Mutations in a nanobody directed at an actinomycete helix-hairpin-helix protein

Target sequence: MPPEDSPVPTEYPQSIGRTARRELALNGFTTFDQLTKVTPAELLEIHGVGPKAVRLLTEELTARGQSFAGGQPH

Starting nanobody sequence: EVQLVESGGGVVQPGGSLRLSCAASGSFSSRSQMAWYRQAPGKQRELVALIGGSGGTGSADSVKGRFTISRVNAKDTVYLQMNSLRPEDTALYYCYMLTDRGGILVSYWGQGTLVTVSS

Modelled complex:
């Protein structure tokens, strides 16, 4: 069966790509709060998660007043 | 199509240690997440620790520094080493797997193993 029409239980936007959303979920990441506990470098180690996905997630975190770990405001 | 069998639960005094094991069988992806959850009476089930498909680990703040999740070379067994146990760690501990089946994420739960920490 084609897998594409099933909703992914994730807060992340579809713009980061279906593969990135799937691999993030398989590594325990489905919410933006969870991203505040890891660094961008740690996310880049996940198969299927690349610089575009990390950049877009950074933009969303910033819009929410949050950041990746070690990305302290100020 | 996946079965998860937990073991290693029991009764232990405060300050003690236990090691939980979860053996997975069936058909699942090598990139599957595995985790331990727990549920104490009257409380909601909560995540204790996870090991992701790429090997990264995470744990709840309440157990950080005391519990360690690990996976063996075949990735069919996951362990939870529990040290410095406290009465509030008393709960039914569940093994959990999240796997990709043809592009669809599917979750599986074990039946649970009881951990009791009491004097």
């Amino acid at each position: 069966m084609p897998p594409e029409d099933s909703p992914v239980p994730t807060e992340y936007p579809q713009s980061i790509g279906r593969t990135a959303r799937r691999e993030l979920a398989l590594n325990g990441f489905t919410t933006f709060d969870q991203l505040t506990k890891v660094t961008p470098a740690e996310l880049l180690e996940i198969h299927g998660v690349g610089p575009k996905a990390v950049r877009l997630l950074t933009e969303e975190l910033t819009a929410r007043g949050q950041s990746f770990a070690g990305g302290q405001p100020h | 199509e996946v079965q998860l069998v937990e073991s290693g639960g029991g009764v232990v005094q405060p300050g003690g240690s236990l090691r939980l094991s979860c053996a997975a069988s069936g058909s699942f992806s090598s990139r599957s997440q595995m985790a331990w959850y727990r549920q104490a009476p009257g409380k909601q089930r909560e995540l204790v620790a996870l090991i992701g498909g790429s090997g990264g680990t995470g744990s709840a703040d309440s157990v950080k520094g005391r519990f360690t999740i690990s996976r063996v070379n075949a990735k069919d067994t996951v362990y939870l080493q529990m040290n410095s146990l406290r009465p509030e760690d008393t709960a039914l501990y569940y093994c959990y797997m999240l796997t990709d089946r043809g592009g669809i994420l599917v979750s599986y739960w074990g039946q649970g193993t009881l951990v009791t920490v009491s004097s």

The site on the target comprised helical residues, including R22, E23, A25, L26, N27, E42 and E45, and loop residues, including V8, G28, F29 and I46. Numbering is sequential along each chain and follows no antibody scheme. All structures were predicted, and every binding outcome was computed from them rather than measured.

In the starting binder, CDR1 residue R31 lay against target H47, while Q33 hydrogen-bonded to the target's A25 backbone and packed on L26. In CDR2, L50 covered target G28, and G53 and S54 made hydrogen bonds to target L26, N27 and H47. In CDR3, L98 and L105 flanked target L26, and D100 formed a salt bridge with target R22. Each design below mutated the running best, initially this starting binder.

1. Changing R to S at position 31 and L to Y at position 105 greatly weakened predicted binding. Binder R31 had rested on target H47, and binder L105 on target R22 and L26. The variant could not be placed reliably on the target. Serine may have been too short, or tyrosine too bulky, but the effects were not separable. Both mutations were discarded.

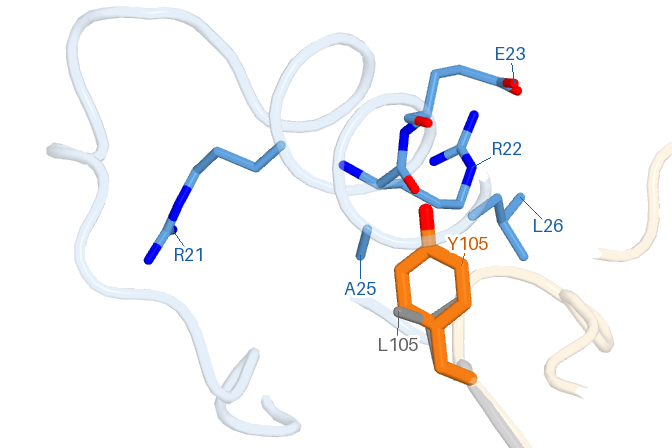
L105Y laid onto the earlier pose near target R22, A25 and L26, with the old side chain gray, the new one orange and target residues blue. The close-ups each come from a single predicted structure, whose polar contacts are dashed; the text goes by what most predictions agree on, which may be fewer bonds.

2. In the presence of G to A at position 53 and G to F at position 56, predicted binding was enhanced. Binder A53 kept the backbone hydrogen bonds to target L26 and N27 and added packing on L26. Binder position 56, previously without a steady contact, now laid a ring against target N27, F29, E42 and I46. Elsewhere, binder S54 gained a hydrogen bond to target N27 and L105 reached target V8, while R31 left target H47 and D100 stopped packing on target R22. Covering nonpolar surface plausibly explained the gain, though neither mutation was tested alone. This design became the running best.

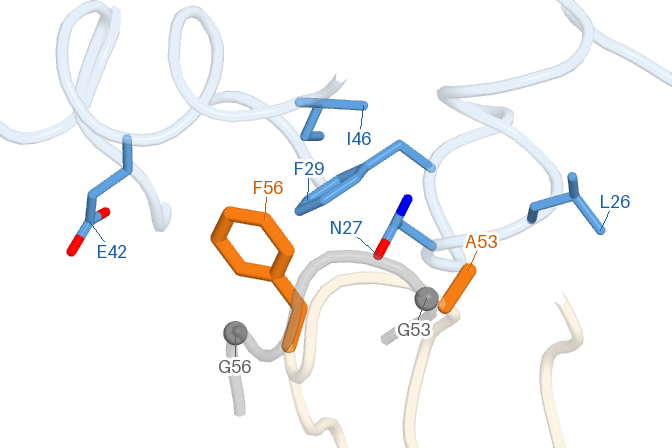
G53A and G56F beside target L26, N27, F29, E42 and I46.

3. With Q to N at position 33 and L to I at position 105, predicted binding weakened sharply. Binder Q33 had reached the target's A25 backbone and L26, and binder L105 had fitted against target V8, R22 and L26. No dependable pose emerged. Both changes were chemically conservative, but asparagine is shorter and isoleucine branches nearer the backbone, so either could have spoiled a close fit. Neither was kept.

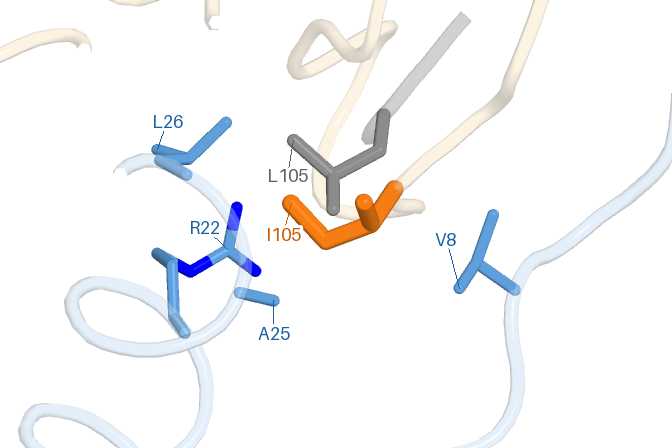
L105I beside target V8, R22, A25 and L26.

4. G to R at position 52 and S to A at position 107 gave a binder predicted to be far poorer than the running best. Binder G52 had only grazed target L26 and N27, and binder S107 target E4. The resulting complex was too uncertain to interpret. A glycine with little contact may still matter because it takes up so little room, which made arginine the more likely culprit. The pair was dropped.

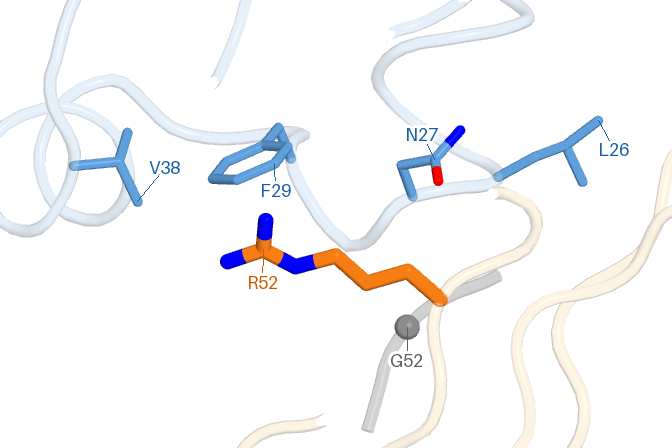
G52R near target L26, N27, F29 and V38.

5. The design with L to T at position 50 and F to W at position 56 was predicted to bind more loosely than the running best. Binder T50 lost the contact with target G28. Binder W56 packed only on target E42, giving up N27, F29 and I46. Binder Q33 also lost its hydrogen bond to target A25, and L105 its contact with target V8. New contacts with target P3 and S6 evidently did not compensate. Threonine seemed too small for its place and tryptophan too large, and neither was retained.

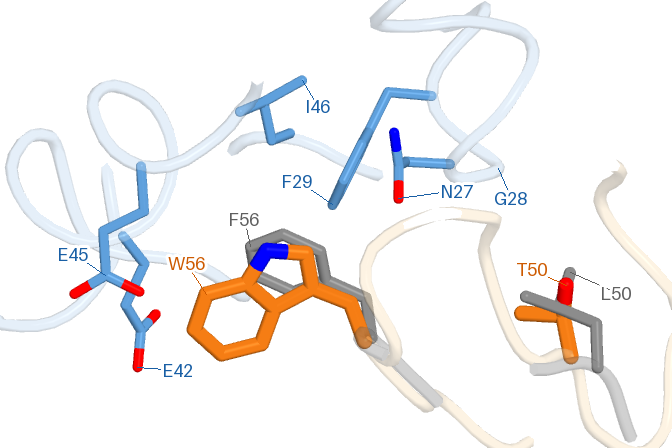
F56W and L50T with target N27, G28, F29, E42 and I46.

6. The variant with Q to P at position 33 and V to I at position 106 was predicted to bind much less strongly. It yielded no credible pose. Proline could not supply the hydrogen bond from binder Q33 to target A25, and it may also have distorted the end of CDR1. Binder V106 had merely brushed target E4, so its replacement seemed the lesser disturbance. The running best stood.

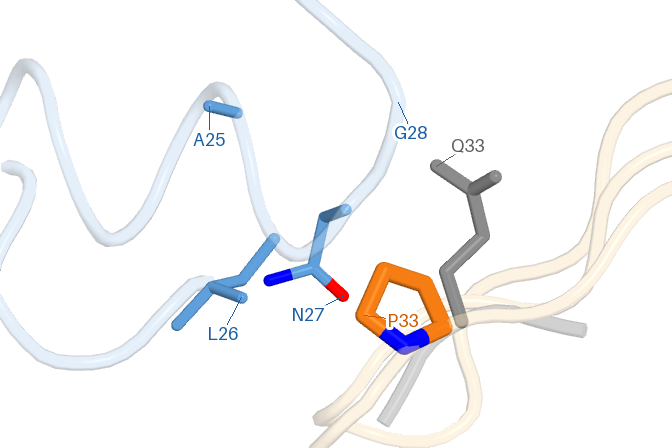
Q33P beside target A25, L26, N27 and G28.

7. Changing F to R at position 56 and V to I at position 106 roughly preserved predicted binding. Binder R56 still packed on target N27 and F29 and hydrogen-bonded to the N27 backbone, but no longer covered E42 or I46. Binder I106 skimmed target residues D5 to V8, while its neighbors L105 and S107 formed backbone hydrogen bonds with target V8 and S6. Polar gains may have offset lost packing. The tolerance of I106 here also pointed to proline as the problem in design 6. Neither mutation was carried forward.

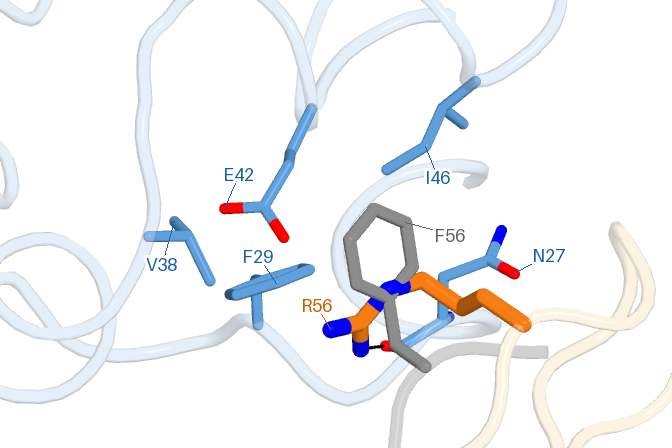
F56R with target N27, F29, V38, E42 and I46.

8. In the presence of S to N at position 54 and G to H at position 58, predicted binding was strengthened. Binder N54 retained the hydrogen bonds to target N27 and now also packed against it. Binder H58, replacing a glycine with no steady contact, hydrogen-bonded to the target's N27 backbone and lay over G28 and F29. A flat, polar ring suited this turn, which offered both backbone atoms and nonpolar surface. The gain belonged to the pair, and this design became the running best.

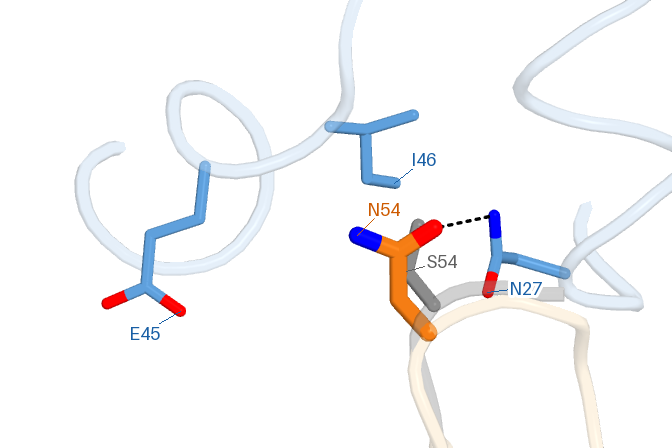
S54N beside target N27, E45 and I46.

9. With G to D at position 52 and D to W at position 100, predicted binding fell steeply. No trustworthy complex was obtained. Tryptophan removed the charge with which binder D100 had paired with target R22, although it also removed a possible repulsion from target E23. Aspartate put a charged side chain where binder G52 had sat close to target L26 and N27. Either could have been responsible, and both were discarded.

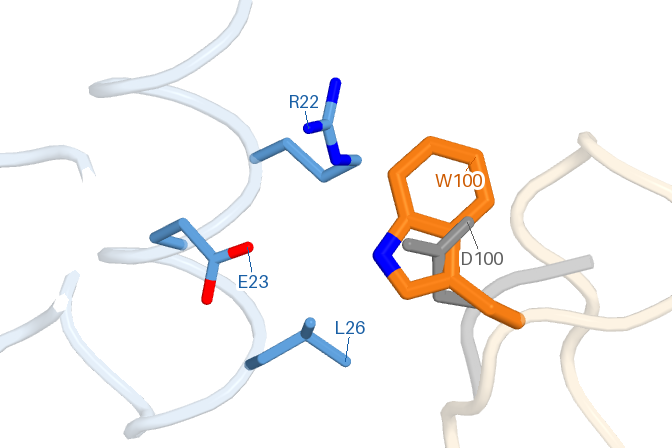
D100W laid onto the earlier pose near target R22, E23 and L26.

10. H to L at position 58 and T to V at position 99 produced a binder predicted to be much poorer than the running best. Binder L58 lost the hydrogen bond to the target's N27 backbone and made no lasting contact with G28 or F29. Binder N54 also lost a hydrogen bond to target N27. Position 99 only grazed target L26 before and after, so the loss of histidine was the likelier cause, and hydrophobicity alone seemed no substitute. The running best was unchanged.

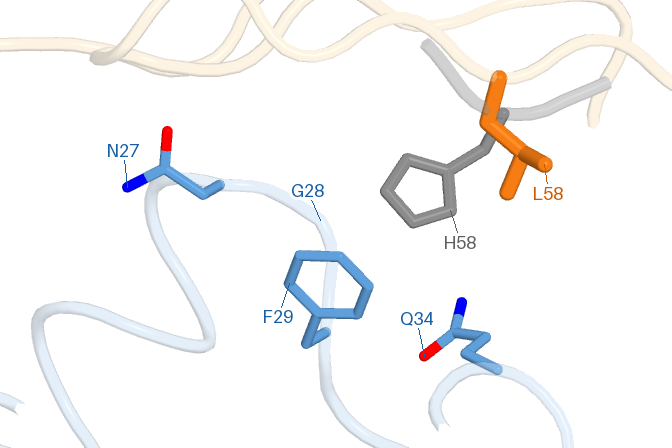
H58L with target N27, G28, F29 and Q34.

11. The design with G to H at position 52 and G to I at position 55 was predicted to bind far more loosely than the running best. Both binder glycines had lightly touched target N27, and the variant had no reliable pose. Glycine permits backbone angles that other residues disfavor, so either mutation may have reshaped or crowded the CDR2 loop that held N27. Neither was kept.

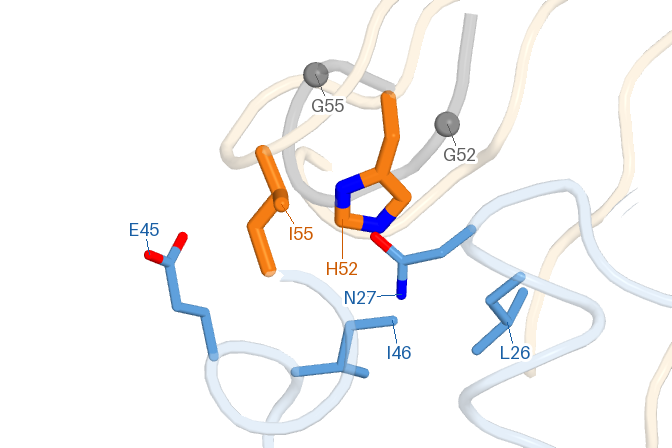
G52H and G55I near target L26, N27, E45 and I46.

12. The variant with G to Q at position 52 and N to Y at position 54 was predicted to bind much less strongly. Again the complex could not be modelled with confidence. Tyrosine replaced the small amide of binder N54, which had fitted against target N27. Positive, negative and neutral replacements of binder G52 had now all accompanied loss of the pose, suggesting a limit on space or backbone shape, although each came with another mutation. The pair was rejected.

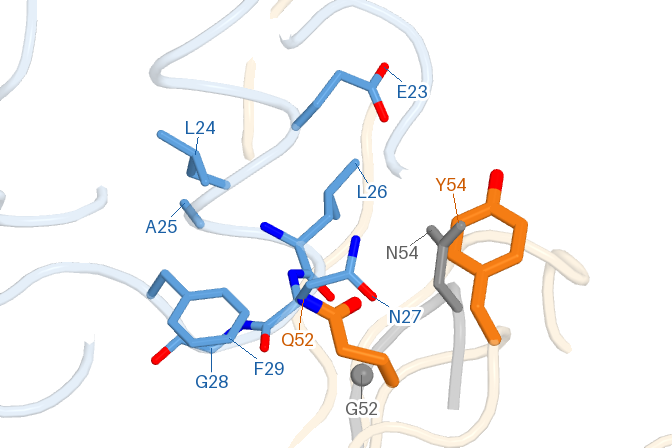
N54Y and G52Q laid onto the earlier pose near target residues E23 to F29.

13. Changing L to N at position 50 and L to F at position 105 greatly weakened predicted binding. Binder N50 traded packing on target G28 for a hydrogen bond to its backbone. Binder F105 kept target R22 and L26 and reached A25, but lost V8. Binder A53 and F56 stopped packing on target L26 and N27, respectively, suggesting a shifted fit that a new salt bridge from binder D61 to target K37 did not rescue. Both leucines were retained.

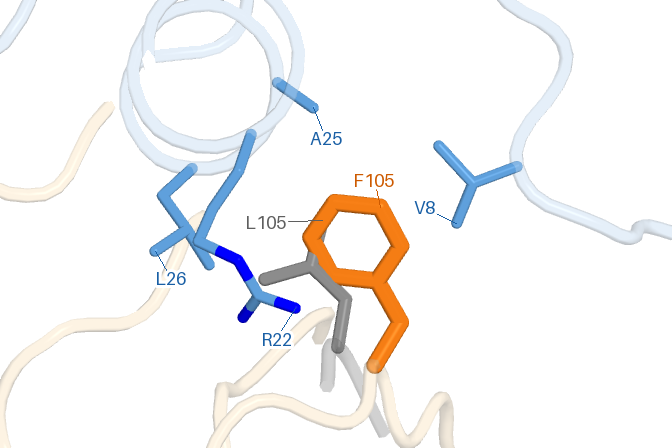
L105F beside target V8, R22, A25 and L26.

14. In the presence of R to N at position 31 and F to R at position 56, predicted binding was greatly diminished. Binder R31 had by now formed a salt bridge with target E23, which N31 reduced to a hydrogen bond. Binder R56 formed salt bridges with target E42 and E45 but left N27, F29, V38 and I46, and binder N54 lost a hydrogen bond to target N27. Since R56 was tolerated in design 7, the loss may have reflected N31, or the different placement of R56 in this remodelled CDR2. Neither mutation was adopted.

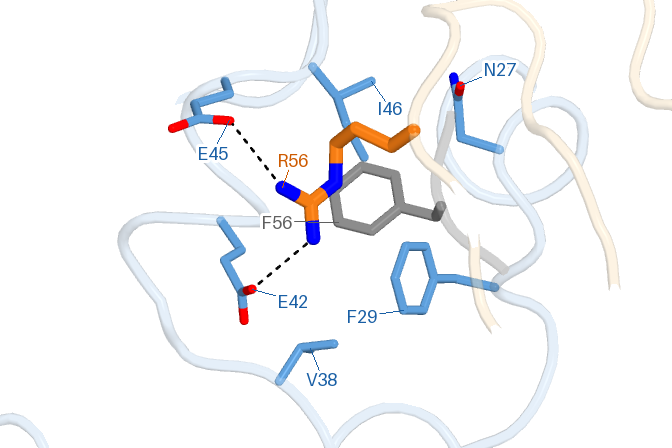
F56R with target N27, F29, E42, E45 and I46.

15. With F to V at position 28 and Y to W at position 108, predicted binding improved. Neither binder position, in CDR1 and CDR3 respectively, touched the target steadily before or after. The contacts did not explain the gain, although an indirect effect on loop shape was possible. This design became the running best.

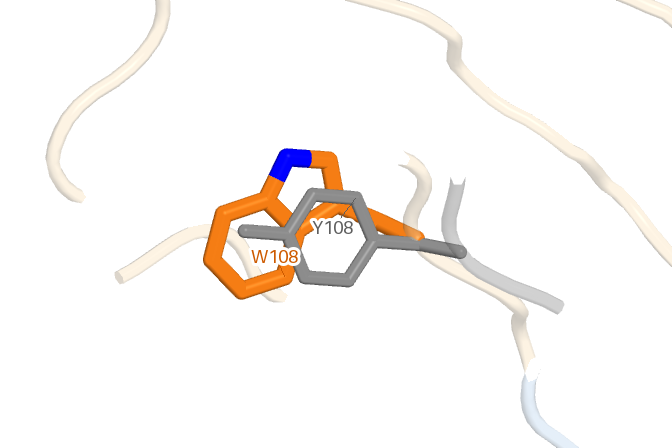
Y108W, with no target residue close enough to be drawn.

16. R to Y at position 31 and M to R at position 34 gave a binder predicted to be far poorer than the running best. Binder Y31 hydrogen-bonded to target E23 and packed on E23 and L26, but could not form the salt bridge. Binder position 34 had no steady target contact in either form. It usually points into a nanobody's core, where arginine would be disruptive. Binder N54 and F56 both lost contacts with target N27, while binder D61 gained a salt bridge with target K37. Both mutations were discarded.

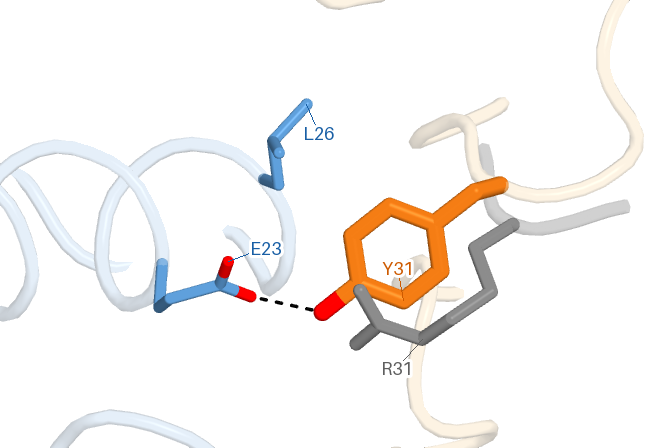
R31Y beside target E23 and L26.

Design 15 was the best overall, with a confidently modelled interface and far stronger predicted binding than the start. It carried F to V at position 28, G to A at 53, S to N at 54, G to F at 56, G to H at 58 and Y to W at 108.

Final nanobody sequence: EVQLVESGGGVVQPGGSLRLSCAASGSVSSRSQMAWYRQAPGKQRELVALIGANGFTHSADSVKGRFTISRVNAKDTVYLQMNSLRPEDTALYYCYMLTDRGGILVSWWGQGTLVTVSS

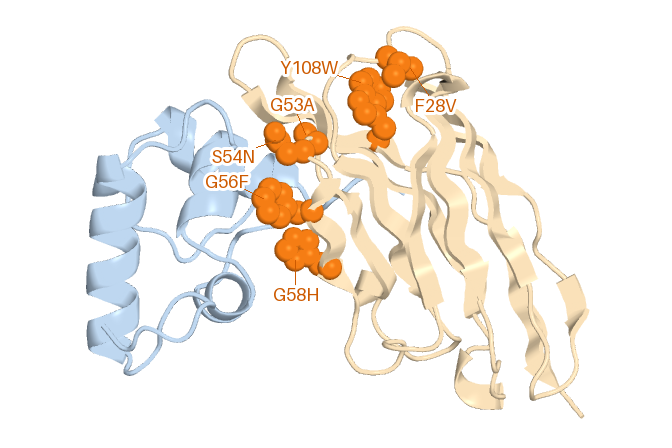
The final complex, with the target pale blue, the binder pale orange and side chains that differ from the start as orange spheres.

The predictions favored a binder that enclosed target L26 and N27 and covered the adjoining nonpolar surface. In CDR2, this meant a small alanine at 53 against target L26, a hydrogen-bonding asparagine at 54 and histidine at 58 around target N27, and phenylalanine at 56 across target F29, V38 and I46. Leucines suited binder position 50, over target G28, and positions 98 and 105, against target V8 and L26. Binder Q33 supplied the reach to the target's A25 backbone, while binder R31 and D100 complemented the charges of target E23 and R22.

The predictions argued against replacing binder glycines 52 and 55, putting aromatic or beta-branched residues at 105, shortening 33, removing the charge at 31 or 100, or introducing one at 34. New salt bridges at the edge of the site did not make up for a looser hold on target N27. Because mutations always came in pairs, these preferences for individual positions remain inferences.